The target was a BON domain-containing protein from unclassified Verrucomicrobiota.

Target sequence, possibly a single domain: MTKAELHIQNHASAFTSQERFRRIRFRADKTGTDSILIEGYVANYDNFHALKEDWEKTNPPCVTNVFVHVDPQR

Starting antibody Fv, with heavy (HC) and light (LC) chains each numbered sequentially: VH: QVQLVQSGAEVKKPGASVKVSCKASGYTFKYSFMNWVRQAPGQGLEWMGWILPFFDSTNYAQKVQGRVTMTADTSTSTAYMDLRSLRSDDTAVYYCARLFEYLDPEDGDPISVWGQGTTVTVSS VL: DIVMTQTPLSLSVTPGQPASISCKSSQSVQEDDGYNYLYWYLQKPGQPPQLLIYEGSNRASGVPDRFSGSGSGTDFTLKISRVEAEDVGIYYCMQARSAKHTFGQGTKVEIK

Predicted complex (target, then binder):
Amino acid sequence: MTKAELHIQNHASAFTSQERFRRIRFRADKTGTDSILIEGYVANYDNFHALKEDWEKTNPPCVTNVFVHVDPQR
Amino acid sequence: QVQLVQSGAEVKKPGASVKVSCKASGYTFKYSFMNWVRQAPGQGLEWMGWILPFFDSTNYAQKVQGRVTMTADTSTSTAYMDLRSLRSDDTAVYYCARLFEYLDPEDGDPISVWGQGTTVTVSS
Amino acid sequence: DIVMTQTPLSLSVTPGQPASISCKSSQSVQEDDGYNYLYWYLQKPGQPPQLLIYEGSNRASGVPDRFSGSGSGTDFTLKISRVEAEDVGIYYCMQARSAKHTFGQGTKVEIK
């Protein structure tokens, strides 16, 4: 199990269990240098800020790539 | 008014590098994806990659992976695309673009805004 | 990468007649929630592209209602009910289901 996979296993459910992050998914990229991919949508900029701040507090062990859009209809 | 203004045309030799700038105004630059799309003469659109400044997150098309770096300066609302090891088939118009994102989370419809394009010519 | 295939690649239309452009993806561009991450752009001569249709079927602001998009999953169609001179240009579909976006080859629409 990579550092990315373990970190996702330990922390992702604290995010995906929240309504504001219900459209957020976490994946590990195992090719080349290990990285974490966060994908999905948040409804507004406050949720975008919360995602960034709360994720950084988990102290990710590797680069986090983010493919998340602000879309009020999601 | 959302506006994307790109740097001027460039003529380069094979093996050189080019850095194109894209200055954004009229929206909150750091929260939106900035895409780069190129178009070779007489050809279709080719997506090159994007940067999401708030997270300093990038993704690149496989064809240019390893030769491109996309960066952003949120203090000047300017995105940059640096393409290295240029070859003749990199000759194209390079666009920065917001492809389909909302200006404001409460807007009903997404918009698309493209820069005016930067012509990069690679010839020996 | 998701490959986007447009047909036809070129279309010559008598003014006032309809036009139809197909876009097929090598993988579904529809999310589990039913949304289609499929977009149509028009590039008029000498201009950057502009958004016409988002999420498969929604007209962008300011786009005339003679333009309509339909389809889901892997098969999408752009229709112009009555082609006008200002509709001349190259039409592209694009998918954003993947972080790596891809465009179709383009369909050139001309007036004959």

All structures and binding outcomes here were predicted by modeling, not measured.

The first candidate, HC F54W + HC S57L, seemed highly unfavorable to predicted binding. In the parent, HC F54 lay against target helix residues F48, H49 and K52, while HC S57 hydrogen-bonded to the backbone of target V66. The candidate could not be placed reliably. Both substitutions added bulk and leucine lacked serine's hydroxyl, so either might have disturbed the fit.

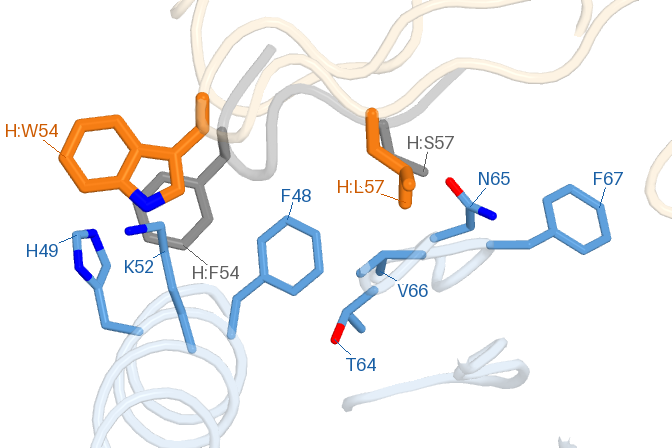
HC F54W + HC S57L is overlaid on the parent's pose near target F48, H49, K52 and V66, with old side chains gray, new ones orange and target residues blue. The close-ups each come from a single predicted structure, whose polar contacts are dashed; a bond that most other predictions lack is treated as absent in the text.

The LC H101I variant's predicted binding paralleled the parent's. The histidine in CDR-L3 had rested on target F67, whereas isoleucine found no lasting partner. Elsewhere some contacts faded, while LC R97 gained a salt bridge to target E39, perhaps in compensation. The parent was kept.

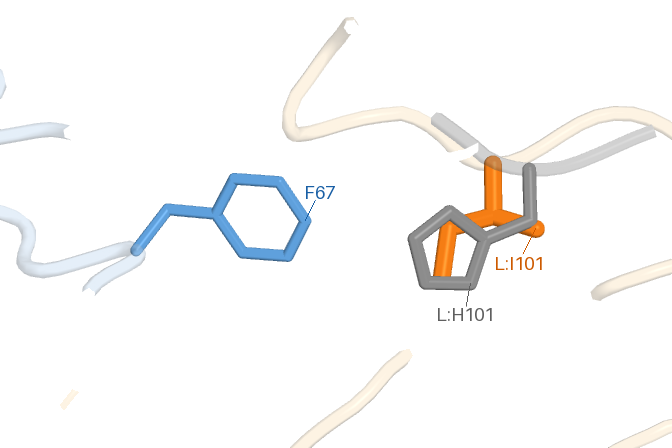
LC H101I is shown with target F67.

With HC T28Q + HC Y31F + LC D33Y + LC R97V in place, the binder was predicted to fall far short of the parent. HC T28 had only grazed target Y45, and LC R97 had sat near the like-charged target R25. HC Y31, however, had hydrogen-bonded to target H49, and LC D33 had formed salt bridges with target R23 and R74. Losing these polar groups may have been costly, but no dependable pose emerged and no substitution could be singled out.

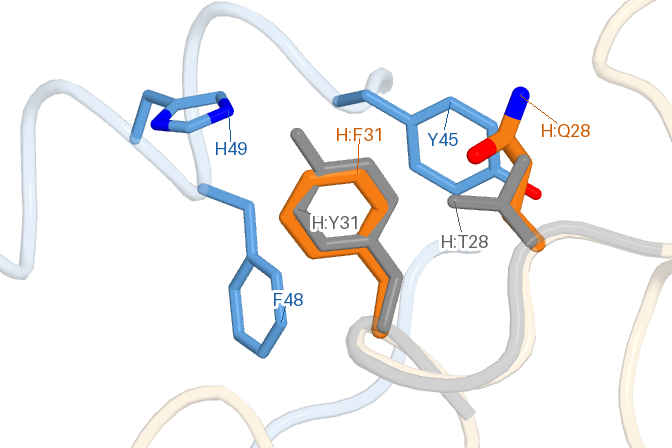
HC Y31F + HC T28Q is shown with target Y45, F48 and H49.

Per the model, HC L52F probably impaired recognition severely. This CDR-H2 leucine had nestled against target F48 and V66, and its replacement left the complex without a credible pose. Since both side chains are hydrophobic, the likely problem was the size or shape of the rigid ring.

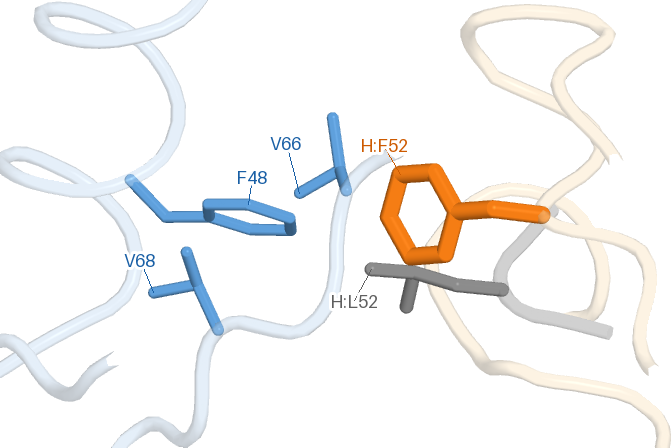
HC L52F is shown with target F48, V66 and V68.

The HC L103P + LC Y37D form was predicted to grip the target much more tightly, and it became the parent. LC Y37 had touched target Y41 and hydrogen-bonded to target R74; aspartate instead formed a salt bridge with that arginine. In CDR-H3, proline gave up the backbone hydrogen bond from HC L103 to target Y45 and made no persistent contact. Charge pairing was a plausible source of the gain, but proline might also have helped by restricting its loop.

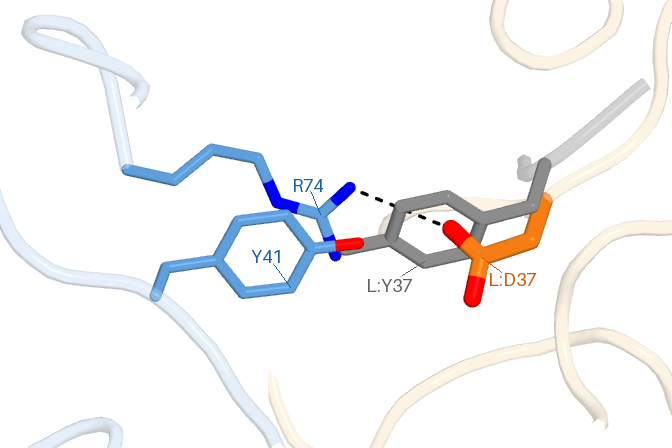
LC Y37D is shown with target Y41 and R74.

LC A99P appeared favorable to predicted binding and was carried forward. Like alanine, proline lay against target F67, and LC E31 gained a salt bridge to target R74. The proline ring may have steadied CDR-L3 while offering the phenylalanine a nonpolar surface.

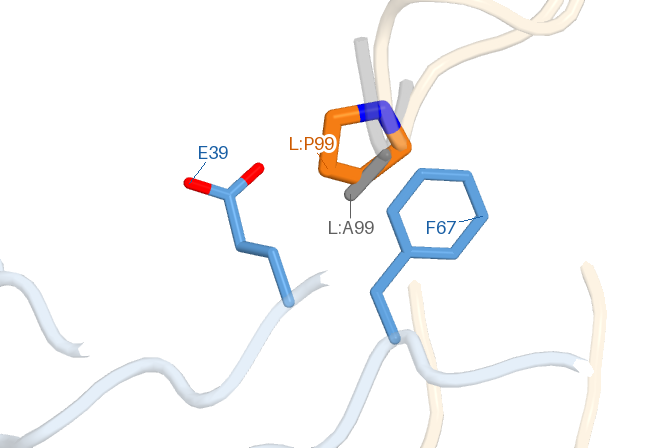
LC A99P is shown with target E39 and F67.

Computed binding for HC D109E + LC H101Y was level with the parent's, and neither substitution was retained. HC position 109 stayed clear of the target with either acid. The tyrosine preserved histidine's contact with target F67 and added a hydrogen bond to target H69, without evident benefit.

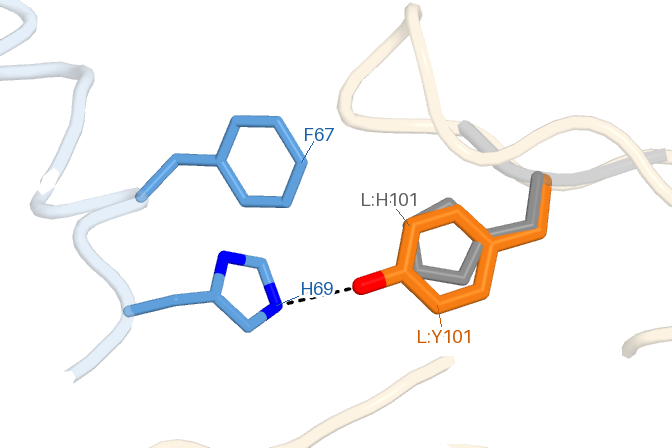
LC H101Y is shown with target F67 and H69.

With HC F100N in place, the modeled binder appeared to match the parent, which was kept. Asparagine lost the phenylalanine's contact with target H69. Meanwhile LC D32 formed salt bridges with target R23 and R25, and LC E31 lost its own with R25. The ring at HC position 100 thus seemed dispensable.

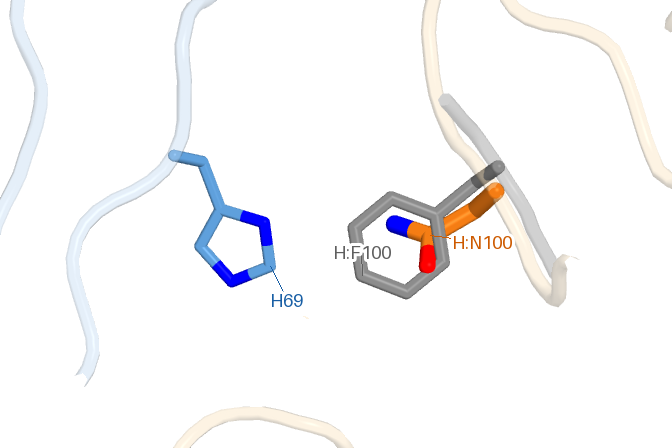
HC F100N is shown with target H69.

According to the model, HC G108P probably left recognition intact, and the parent stood. Glycine had made no sustained contact, and proline merely brushed target Q73. This peripheral part of CDR-H3 apparently tolerated a stiffer backbone without profiting from it.

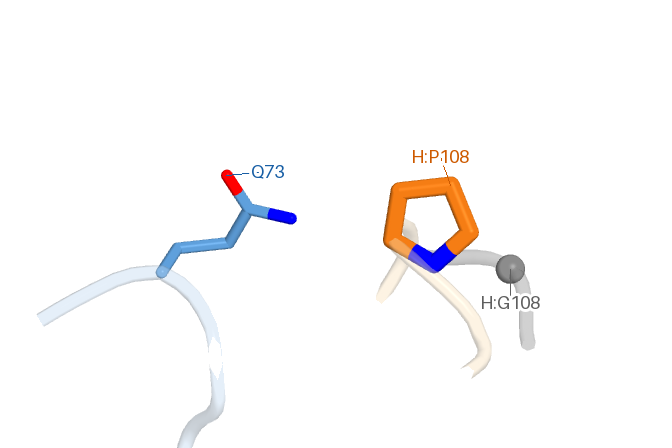
HC G108P is shown with target Q73.

The HC T58I + HC F100N + HC S112A + LC H101Y form was expected to hold the target more tightly, and it replaced the parent. HC positions 58 and 112 were out of contact before and after. HC N100 only skimmed target H69, while LC Y101 maintained the contact with target F67. Elsewhere HC Y102 lost a hydrogen bond to target D71, and HC P105 drew away from target Y45 and V70. The contacts did not explain the gain. HC F100N and LC H101Y had each appeared in a neutral candidate, so an indirect or combined effect was possible.

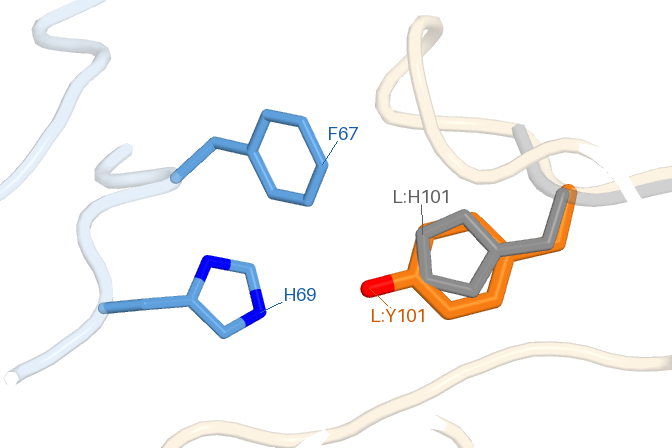
LC H101Y is shown with target F67 and H69.

HC D104T seemed inconsequential for predicted binding and was not adopted. The CDR-H3 aspartate had lightly touched target Y45, whereas threonine settled against target P72, and HC N100 gained a hydrogen bond to target H69. These additions evidently offered little net advantage.

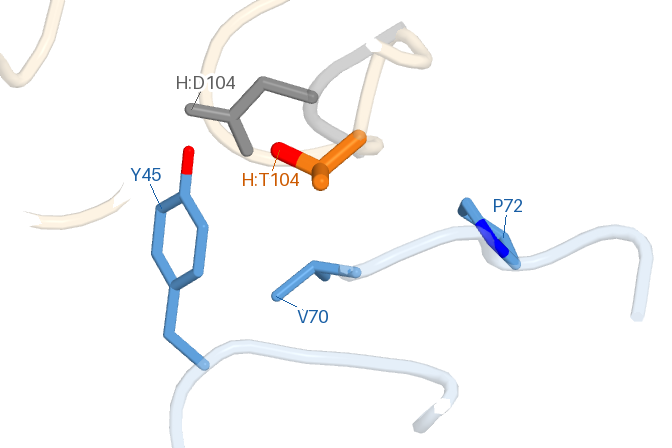
HC D104T is shown with target Y45, V70 and P72.

The HC T28S + HC L52M + LC D33Y + LC P99K variant greatly underperformed the parent in predicted binding, despite several new contacts. Serine hydrogen-bonded to target Y45, and methionine preserved the contact with target F48. Lysine paired with target D29 and lay along target L37 and F67. Tyrosine reached the backbone of target R22 and still touched R23, but surrendered the aspartate's salt bridges to target R23 and R74. That loss, or removal of the previously helpful proline, could have contributed, though neither was tested alone.

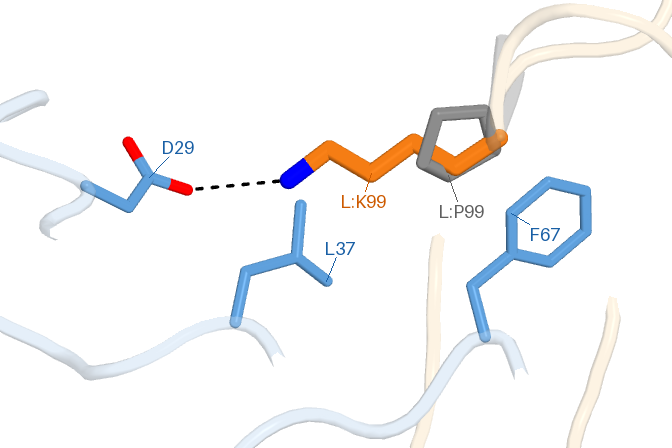
LC P99K is shown with target D29, L37 and F67.

With LC Y35D in place, the binder was predicted to equal the parent, which remained unchanged. The CDR-L1 tyrosine had leaned against target R74, and aspartate kept that contact while adding a salt bridge. Because LC D33 and LC D37 already paired with this arginine, another acid may have had little to offer.

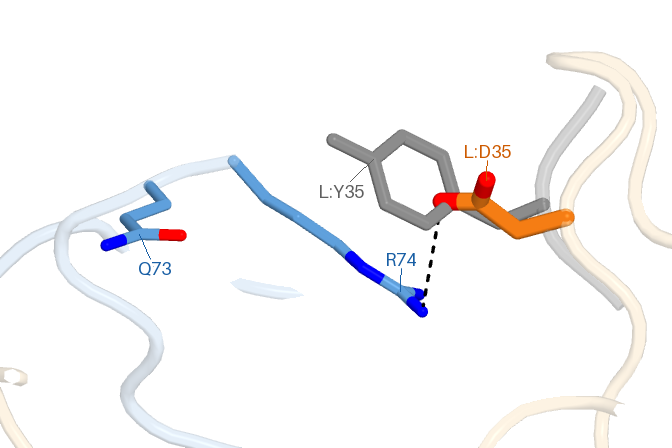
LC Y35D is shown with target Q73 and R74.

In the model, LC Y35K probably preserved recognition as well, and tyrosine was again retained. Lysine stayed in contact with target R74 despite their like charges. With aromatic, acidic and basic side chains all performing similarly, this position appeared largely indifferent to charge.

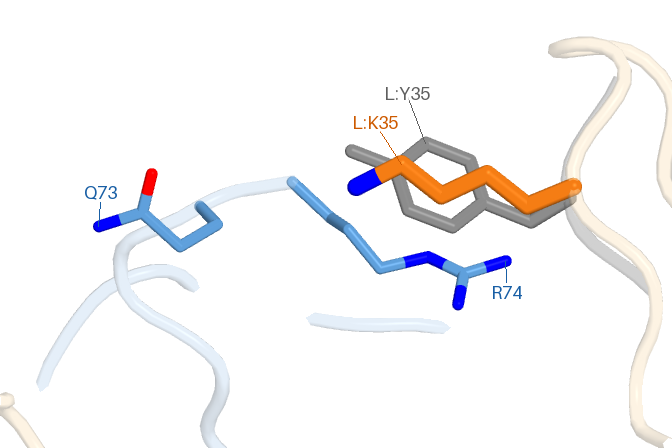
LC Y35K is shown with target Q73 and R74.

The HC Y31F + HC F54Y form was predicted to grip the target less tightly and was discarded. HC F31 still met target Y45 and F48 but lost both its contact and its hydrogen bond with target H49. HC Y54 kept the phenylalanine's helix contacts and took up a hydrogen bond to H49, but lost a backbone hydrogen bond with target K52. Moving the hydroxyl between the rings apparently made a poor exchange, although the two effects could not be separated.

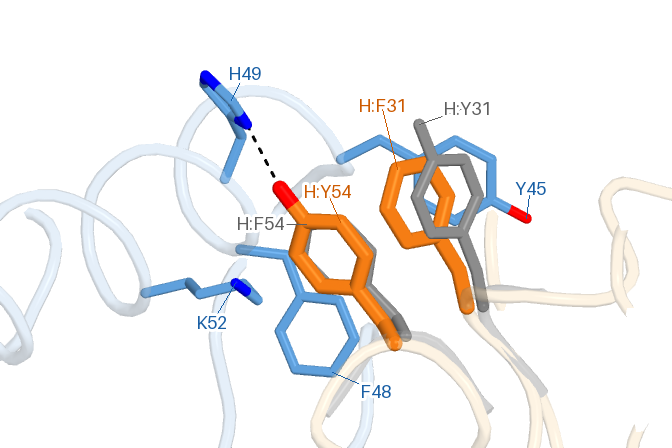
HC F54Y + HC Y31F is shown with target Y45, F48, H49 and K52.

The best design overall carried HC T58I + HC F100N + HC L103P + HC S112A + LC Y37D + LC A99P + LC H101Y. It had a confidently modeled interface and was predicted to bind far better than the starting antibody.

Final sequence: VH: QVQLVQSGAEVKKPGASVKVSCKASGYTFKYSFMNWVRQAPGQGLEWMGWILPFFDSINYAQKVQGRVTMTADTSTSTAYMDLRSLRSDDTAVYYCARLNEYPDPEDGDPIAVWGQGTTVTVSS VL: DIVMTQTPLSLSVTPGQPASISCKSSQSVQEDDGYNDLYWYLQKPGQPPQLLIYEGSNRASGVPDRFSGSGSGTDFTLKISRVEAEDVGIYYCMQARSPKYTFGQGTKVEIK

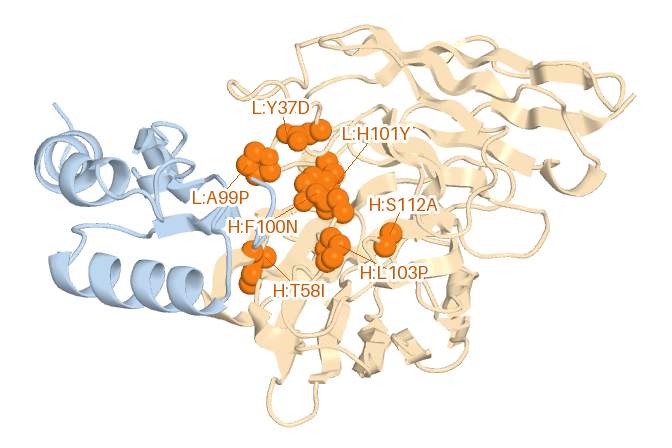
The final complex is shown with the target pale blue, the binder pale orange and side chains that differ from the start as orange spheres.

Taken together, the predictions favored a closely fitted hydrophobic surface against the target helix bearing Y45, F48, H49 and K52. This came from tyrosine at HC 31, leucine at HC 52 and phenylalanines at HC 54 and 55, with serine at HC 57 hydrogen-bonding to the neighboring strand at target V66. Target F67 was covered by HC F33, HC W50, LC Y101 and LC P99, where proline was preferred to alanine. HC Y102 lay against target Y41, H69 and D71. Target R23, R25 and R74 were best met by the acids at LC 31, 33 and 37, joined by LC E55, while LC 35 and HC 104 and 108 allowed some latitude.

The predictions argued most directly against phenylalanine at HC 52. From combined substitutions only, they also cautioned against enlarging HC 54 and 57, removing the hydroxyl at HC 31, or replacing the acid at LC 33. An added hydrogen bond or salt bridge was not in itself enough to improve predicted binding.